Student: The target is Hcp, the tube protein of the type VI secretion system in Gammaproteobacteria: MSMYINYQGIKGEANAKGHEDWIDVLSLDWGVSRAINSTTGTRQNREATSPNISEVTFTKLTDDSTPYLFREACTQGGKEVKIHLTKTADNLENYLEYTLTDCIVSNYMVSTDGERPIETISLSFTKIELRYTPHDNTGKAVSPISQIYNISKATME

The starting design is an 81-residue minibinder: SFRRIVRRLERIFYRLLRRILRPFHRRQRQQSFRHQRRIQENGNDPADIEAYRQAKQQHMRDHSRLMRPILRVRRILRRLL

A model of the two together, with the target as the first chain:
Amino acid sequence: MSMYINYQGIKGEANAKGHEDWIDVLSLDWGVSRAINSTTGTRQNREATSPNISEVTFTKLTDDSTPYLFREACTQGGKEVKIHLTKTADNLENYLEYTLTDCIVSNYMVSTDGERPIETISLSFTKIELRYTPHDNTGKAVSPISQIYNISKATME
Amino acid sequence: SFRRIVRRLERIFYRLLRRILRPFHRRQRQQSFRHQRRIQENGNDPADIEAYRQAKQQHMRDHSRLMRPILRVRRILRRLL
Repeated sequence: MSMYINYQGIKGEANAKGHEDWIDVLSLDWGVSRAINSTTGTRQNREATSPNISEVTFTKLTDDSTPYLFREACTQGGKEVKIHLTKTADNLENYLEYTLTDCIVSNYMVSTDGERPIETISLSFTKIELRYTPHDNTGKAVSPISQIYNISKATME
Repeated sequence: SFRRIVRRLERIFYRLLRRILRPFHRRQRQQSFRHQRRIQENGNDPADIEAYRQAKQQHMRDHSRLMRPILRVRRILRRLL
């Protein structure tokens, strides 16, 4: 299983077929949270806040993308970022894809002890698309399912 | 061979690194959730904005503290290759 990031206009060093020049990703983390309030008394209703979507955080080794990601951390952003999670078998097919709209690098952290640095990067964004590609019992890809949440408008699209 | 064993250990190192980083990233995610909830409740209150900035600074210090011994182990593995 592998993870790759395409940051608009920025080349990484990935060599995998189908993800050439993408950024090779070591780890990825994000989530969605929503407060659900169950009222008591004469009526039982469940109230929900608008969903909160965390920043996406990932780690990578220093590569060709590093100077440009540092530049992104110091500027206003506005770039599209695609994240692909692939199967590790002989066929490198995407099973999960995220597309982040209007990204800003909100954190850029670097650690090294004289060897190739490890970088941790957080992305703020205004819209996320989640695309899942199921596979059947024979391992064949089935039609993907996509959902888009617009954070700025607080609506599904 | 010795080199093959060391390369396998290096691959294991990056696998363990991913496991170690997971709770660290989860903490950042929880801080992000708390801040967004504050904005929903209070708007852009300057005190909440400052608290979030301080939390991010602490997270950066924690990152350095976490990574220091991990990188020392990687350096040792690199010297064996």

Where do they meet?

Tutor: The binder's two helices lie across the target's strands and loops, the first around target Asp29 and Asn52, the second around target Met109 and Ile118. Every structure and outcome here is computed, and nothing is measured.

Student: What about changing binder tyrosine 14 to serine, histidine 25 to glutamine, glutamine 40 to serine and histidine 59 to methionine?

Tutor: Tyr14 touches target Leu26 and Leu61, and His59 target Met109. His25 hydrogen-bonds to target Ser27, and Gln40 to target Ser50 and Asn52. This mutant is predicted to be deleterious. Neither serine holds a contact, Gln25 keeps only target Asp29, and Met59 merely grazes the surface. Lost reach may explain it.

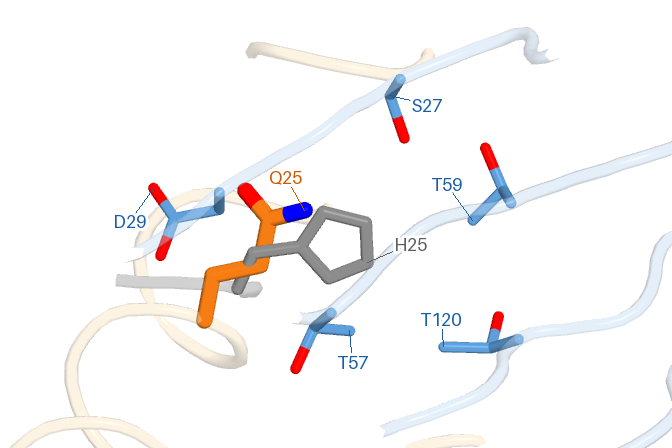
Histidine 25 (gray) to glutamine (orange), with target Ser27, Asp29 and Thr57 in blue. In every panel, a dashed line is a polar contact in that particular model; the description keeps to bonds found in a majority of the models.

Student: And phenylalanine 33 to threonine with methionine 60 to tryptophan?

Tutor: Phe33 covers target Gly31 through Ser33 and Asn52 through Ser54; Met60 meets target Met109. The pair is predicted to be deleterious. No reliable binding arrangement emerges, so contacts cannot say why.

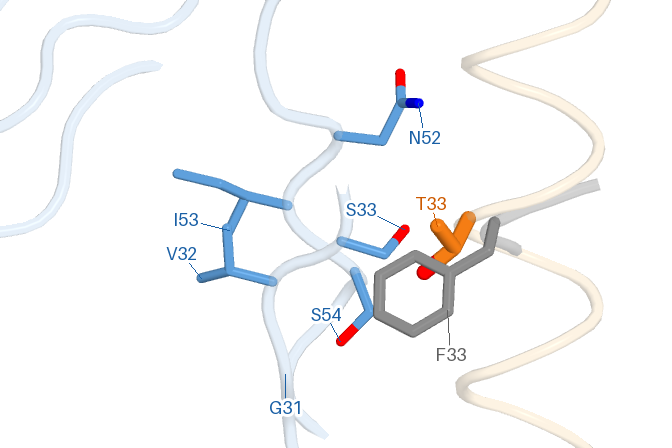
Phenylalanine 33 to threonine, near target Val32 and Asn52.

Student: Methionine 60 to lysine with arginine 74 to glutamine?

Tutor: Met60 rests on target Met109, while Arg74 touches target Glu115 and Ile118 and hydrogen-bonds to the target Arg116 backbone. Predicted to be beneficial, this mutant becomes the current lead. The new residues keep those contacts except Ile118, which leaves the gain unexplained.

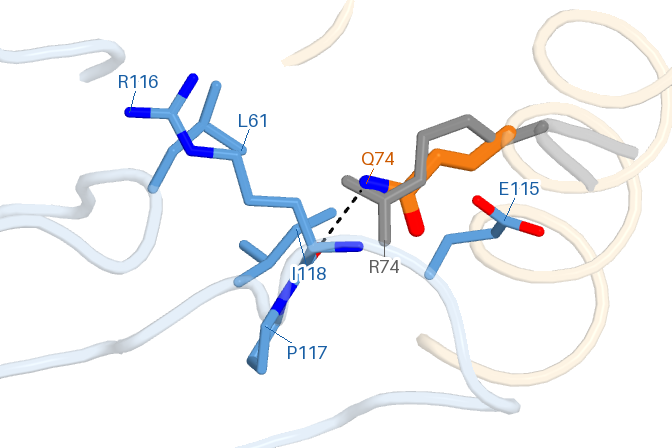
Arginine 74 to glutamine, near target Glu115, Arg116 and Ile118.

Student: How about arginine 26 to methionine, phenylalanine 33 to leucine, glutamine 40 to tryptophan and histidine 63 to leucine?

Tutor: Arg26 grazes target Asp29, Phe33 covers its loop patch, Gln40 makes its hydrogen bonds, and His63 hydrogen-bonds to target Thr120. The combination is predicted to be deleterious. Leu33 misses target Gly31 through Ser33, while Trp40 and Leu63 pack without hydrogen bonds. Any of these losses could matter.

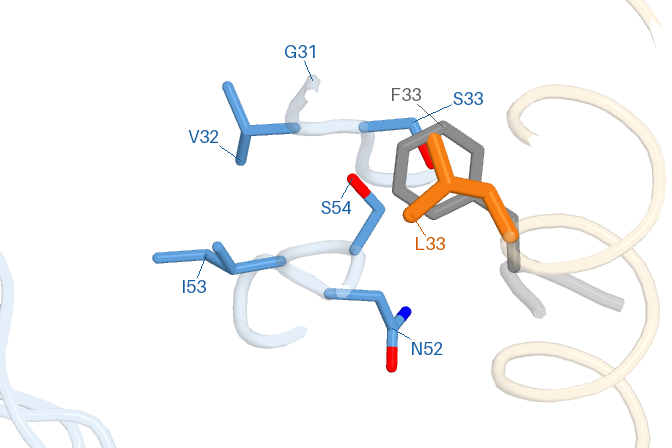
Phenylalanine 33 to leucine, near target Gly31 and Asn52.

Student: Histidine 25 to tyrosine with phenylalanine 33 to threonine?

Tutor: His25 now touches target Asp29, and Phe33 spans the loops. The predicted effect is deleterious. Tyr25 adds contacts, including a hydrogen bond to target Thr120, but Thr33 hardly reaches the loops, which may outweigh that.

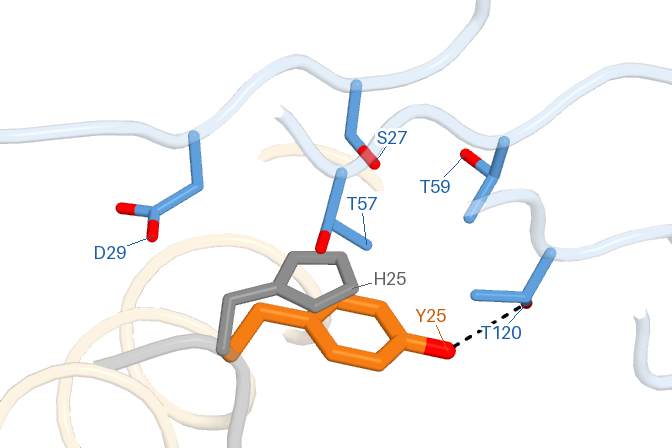
Histidine 25 to tyrosine, near target Asp29, Thr57 and Thr120.

Student: What of arginine 18 to glutamine with arginine 29 to tryptophan?

Tutor: Arg18 touches target Ser27, and Arg29 forms a salt bridge with target Asp29. These substitutions are predicted to be deleterious. Gln18 hydrogen-bonds to the target Leu28 backbone and Trp29 lies along target Asp29 through Gly31, but perhaps neither replaces the charge pair.

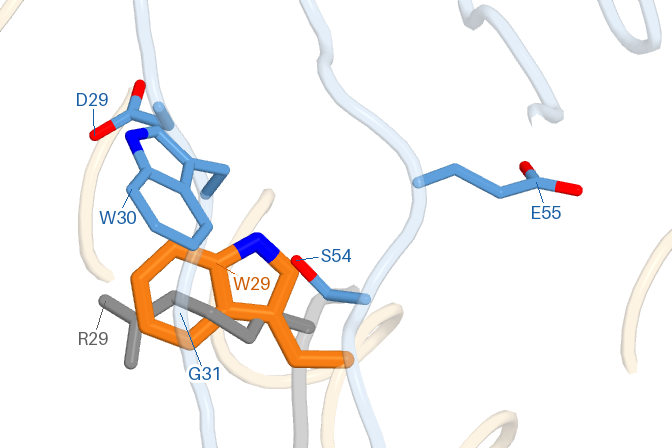
Arginine 29 to tryptophan, near target Asp29 and Trp30.

Student: Take tyrosine 14 to leucine, phenylalanine 33 to threonine, leucine 71 to alanine and arginine 78 to tyrosine.

Tutor: Tyr14 meets the two target leucines, Phe33 the loops, Leu71 target Ser111 through Asp113, and Arg78 target Glu115. This set is predicted to be strongly deleterious. The binder cannot be placed reliably, possibly because several packing residues shrink together.

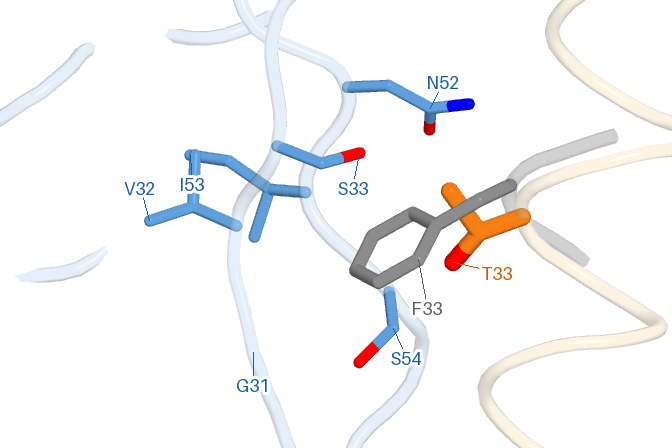
Phenylalanine 33 to threonine, near target Gly31 and Ser54.

Student: And arginine 18 to tyrosine, arginine 29 to asparagine, histidine 63 to isoleucine and leucine 71 to arginine?

Tutor: Their target partners include Ser27, Asp29, Thr120 and Thr112, respectively. The prediction is strongly deleterious, with no dependable placement. Removing both a salt bridge and a hydrogen bond may contribute.

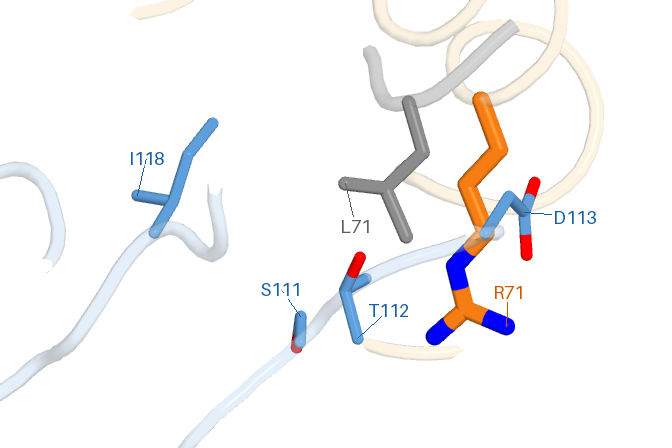
Leucine 71 to arginine, overlaid on the earlier pose, near target Ser111 and Asp113.

Student: What does methionine 67 to threonine do alone?

Tutor: Met67 lies against target Ser111 and Ile118. This single substitution is predicted to be strongly deleterious. Thr67 hydrogen-bonds to target Ser111 but loses Ile118, suggesting that long, nonpolar reach matters more here than a polar bond.

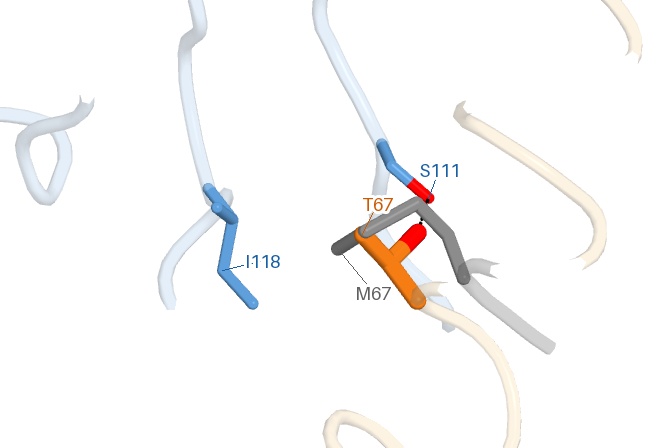
Methionine 67 to threonine, near target Ser111 and Ile118.

Student: Arginine 18 to lysine with histidine 63 to leucine?

Tutor: Arg18 touches target Ser27; His63 meets target Met109 and Thr120. Together the changes are predicted to be deleterious. The binder sits differently, with Lys18 salt-bridging target Asp24 and Leu63 on target Ile118. The histidine's hydrogen bond may help hold the original alignment.

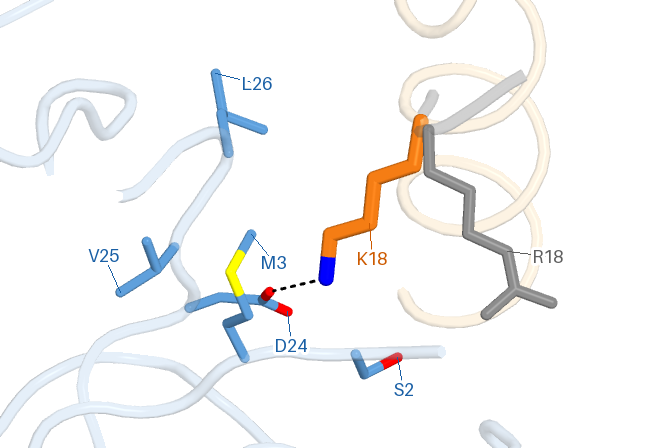
Arginine 18 to lysine, with the old binder overlaid on the new pose, near target Asp24 and Leu26.

Student: And arginine 37 to phenylalanine?

Tutor: Arg37 hydrogen-bonds to target Ser33. The substitution is predicted to be beneficial and joins the current lead. Phe37 lies across target Ser33, Arg34 and Ala35. A flat ring probably covers this loop better, and it removes a positive charge near target Arg34.

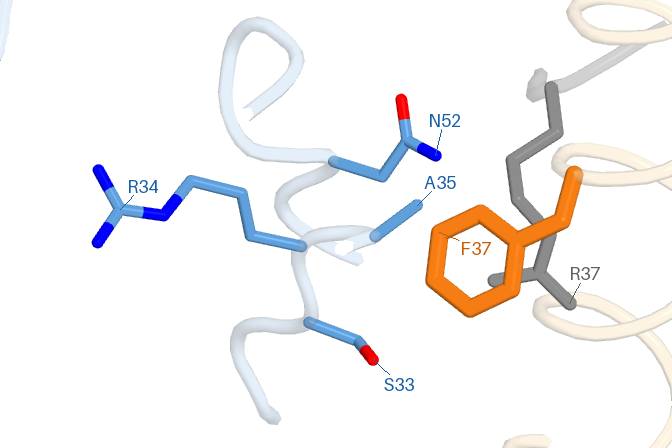
Arginine 37 to phenylalanine, near target Ser33, Arg34 and Ala35.

Student: How about proline 23 to alanine, glutamine 31 to glutamate, histidine 35 to tyrosine and histidine 59 to glutamine?

Tutor: None consistently touches the target in the current lead. The mutant is predicted to be beneficial, so all four carry forward. The replacements make no lasting contacts that would explain it. Removing proline might steady the first helix, but that substitution is not isolated.

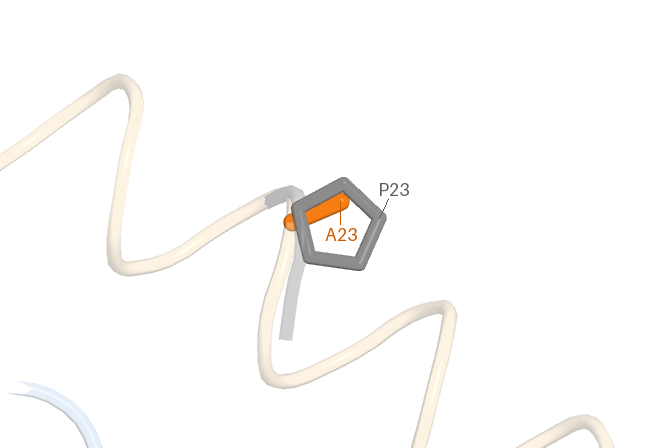
Proline 23 to alanine, with no target residue close enough to draw.

Student: Arginine 29 to tyrosine with phenylalanine 33 to serine?

Tutor: Arg29 pairs with target Asp29, beside Phe33 on the loops. Here the predicted effect is strongly deleterious. Tyr29 hydrogen-bonds to the target backbone at Gly31 and Val32, and the new serine to target Ser33. These bonds apparently cannot replace the salt bridge and ring packing.

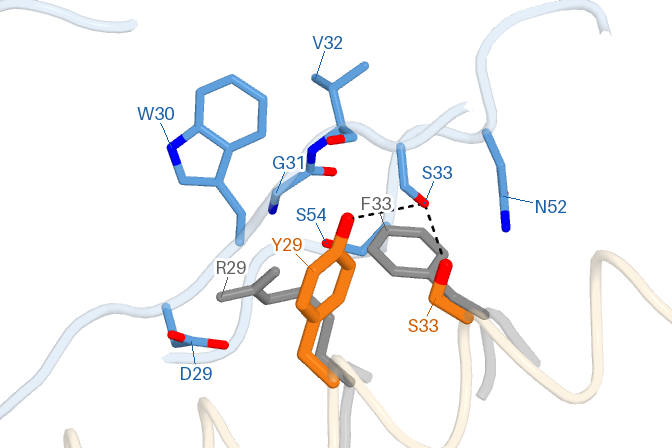
Arginine 29 to tyrosine and phenylalanine 33 to serine, near target Asp29 through Ser33.

Student: What about arginine 29 to histidine, phenylalanine 33 to glutamine, histidine 63 to tyrosine and glutamine 74 to isoleucine?

Tutor: On the target, these engage Asp29, the loop patch, Thr120 and Arg116, respectively. Replacing them is predicted to be strongly deleterious. No trustworthy arrangement results, perhaps because both helices are disturbed at once.

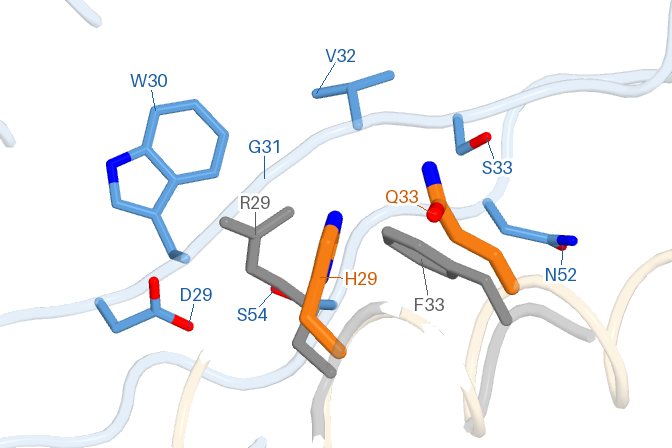
Arginine 29 to histidine and phenylalanine 33 to glutamine, overlaid on the earlier pose, near target Asp29 and Asn52.

Student: Take leucine 21 to tryptophan, arginine 26 to glutamine, arginine 72 to lysine and arginine 79 to glutamine.

Tutor: Leu21 rests on target Thr59; the arginines make little or no contact. This mutant is predicted to be deleterious. Trp21 adds target Leu26, Ser27 and Ile118, but binder Tyr14 loses target Leu61, so the bulky ring may disturb neighbouring packing.

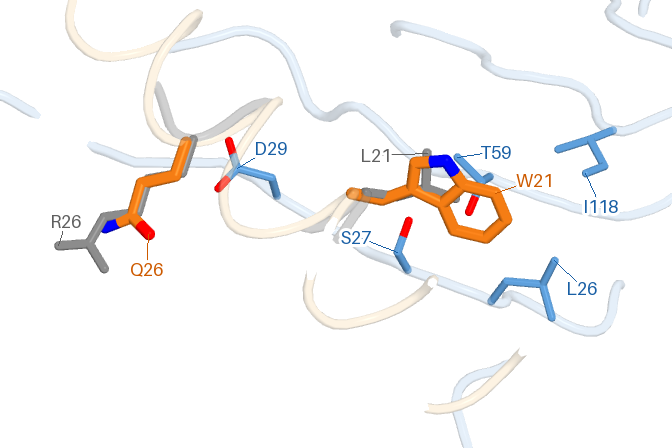
Leucine 21 to tryptophan and arginine 26 to glutamine, near target Thr59 and Asp29.

Student: And tyrosine 35 to histidine, glutamine 54 to arginine, lysine 60 to phenylalanine and glutamine 74 to leucine?

Tutor: The first two lack stable contacts, Lys60 touches target Met109, and Gln74 holds target Glu115 and Arg116. The set is predicted to be strongly deleterious. Phe60 keeps target Met109, but Leu74 only brushes target Ile118. The lost backbone hydrogen bond is one plausible cause.

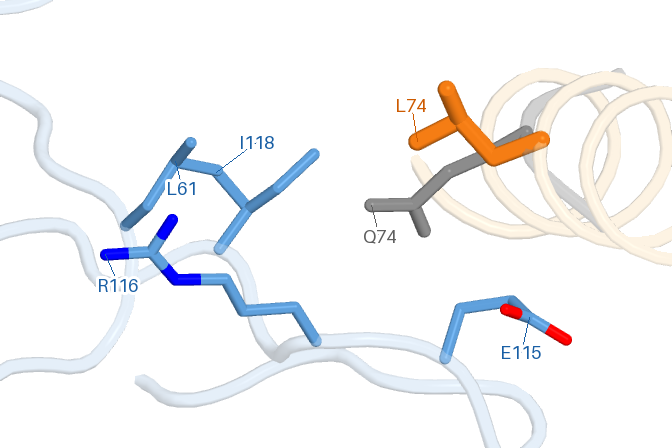
Glutamine 74 to leucine, near target Glu115, Arg116 and Ile118.

Student: Arginine 22 to tyrosine?

Tutor: Arg22 skims target Ser27 through Asp29. The change is predicted to be neutral, and the current lead stays. Tyr22 skims the same residues, suggesting a peripheral position.

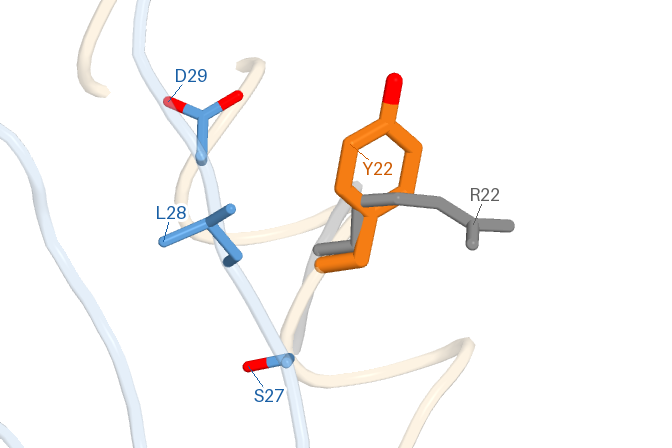
Arginine 22 to tyrosine, near target Ser27, Leu28 and Asp29.

Student: Which design comes out best?

Tutor: The one carrying Ala23, Glu31, Tyr35, Phe37, Gln59, Lys60 and Gln74, which is predicted to be far better than the start: SFRRIVRRLERIFYRLLRRILRAFHRRQRQESFRYQFRIQENGNDPADIEAYRQAKQQQKRDHSRLMRPILRVQRILRRLL

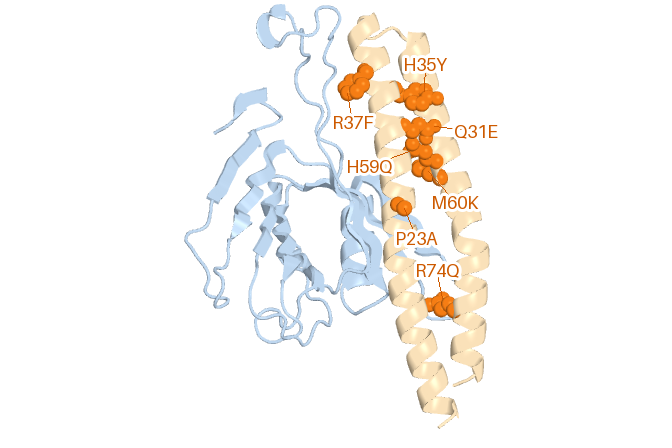
The final complex, with the target pale blue, the binder pale orange and substituted side chains as orange spheres.

Student: So what does this target want from a binder?

Tutor: The predictions favor a long nonpolar side chain at binder position 67, reaching target Ile118, and an aromatic ring at 37, over target Ser33 through Ala35. Single substitutions support both.

Combined substitutions suggest, less directly, keeping the binder's aromatic Phe33 on the loops, positive Arg29 against target Asp29, and hydrogen-bonding His63 and Gln74 at target Thr120 and the Arg116 backbone. Binder Tyr14, Leu21 and Leu71 supply further packing.

They disfavor shrinking binder positions 33 or 67, removing the charge at 29, or making 63 or 74 nonpolar. Extra bulk or new hydrogen bonds are not expected to make up for those losses.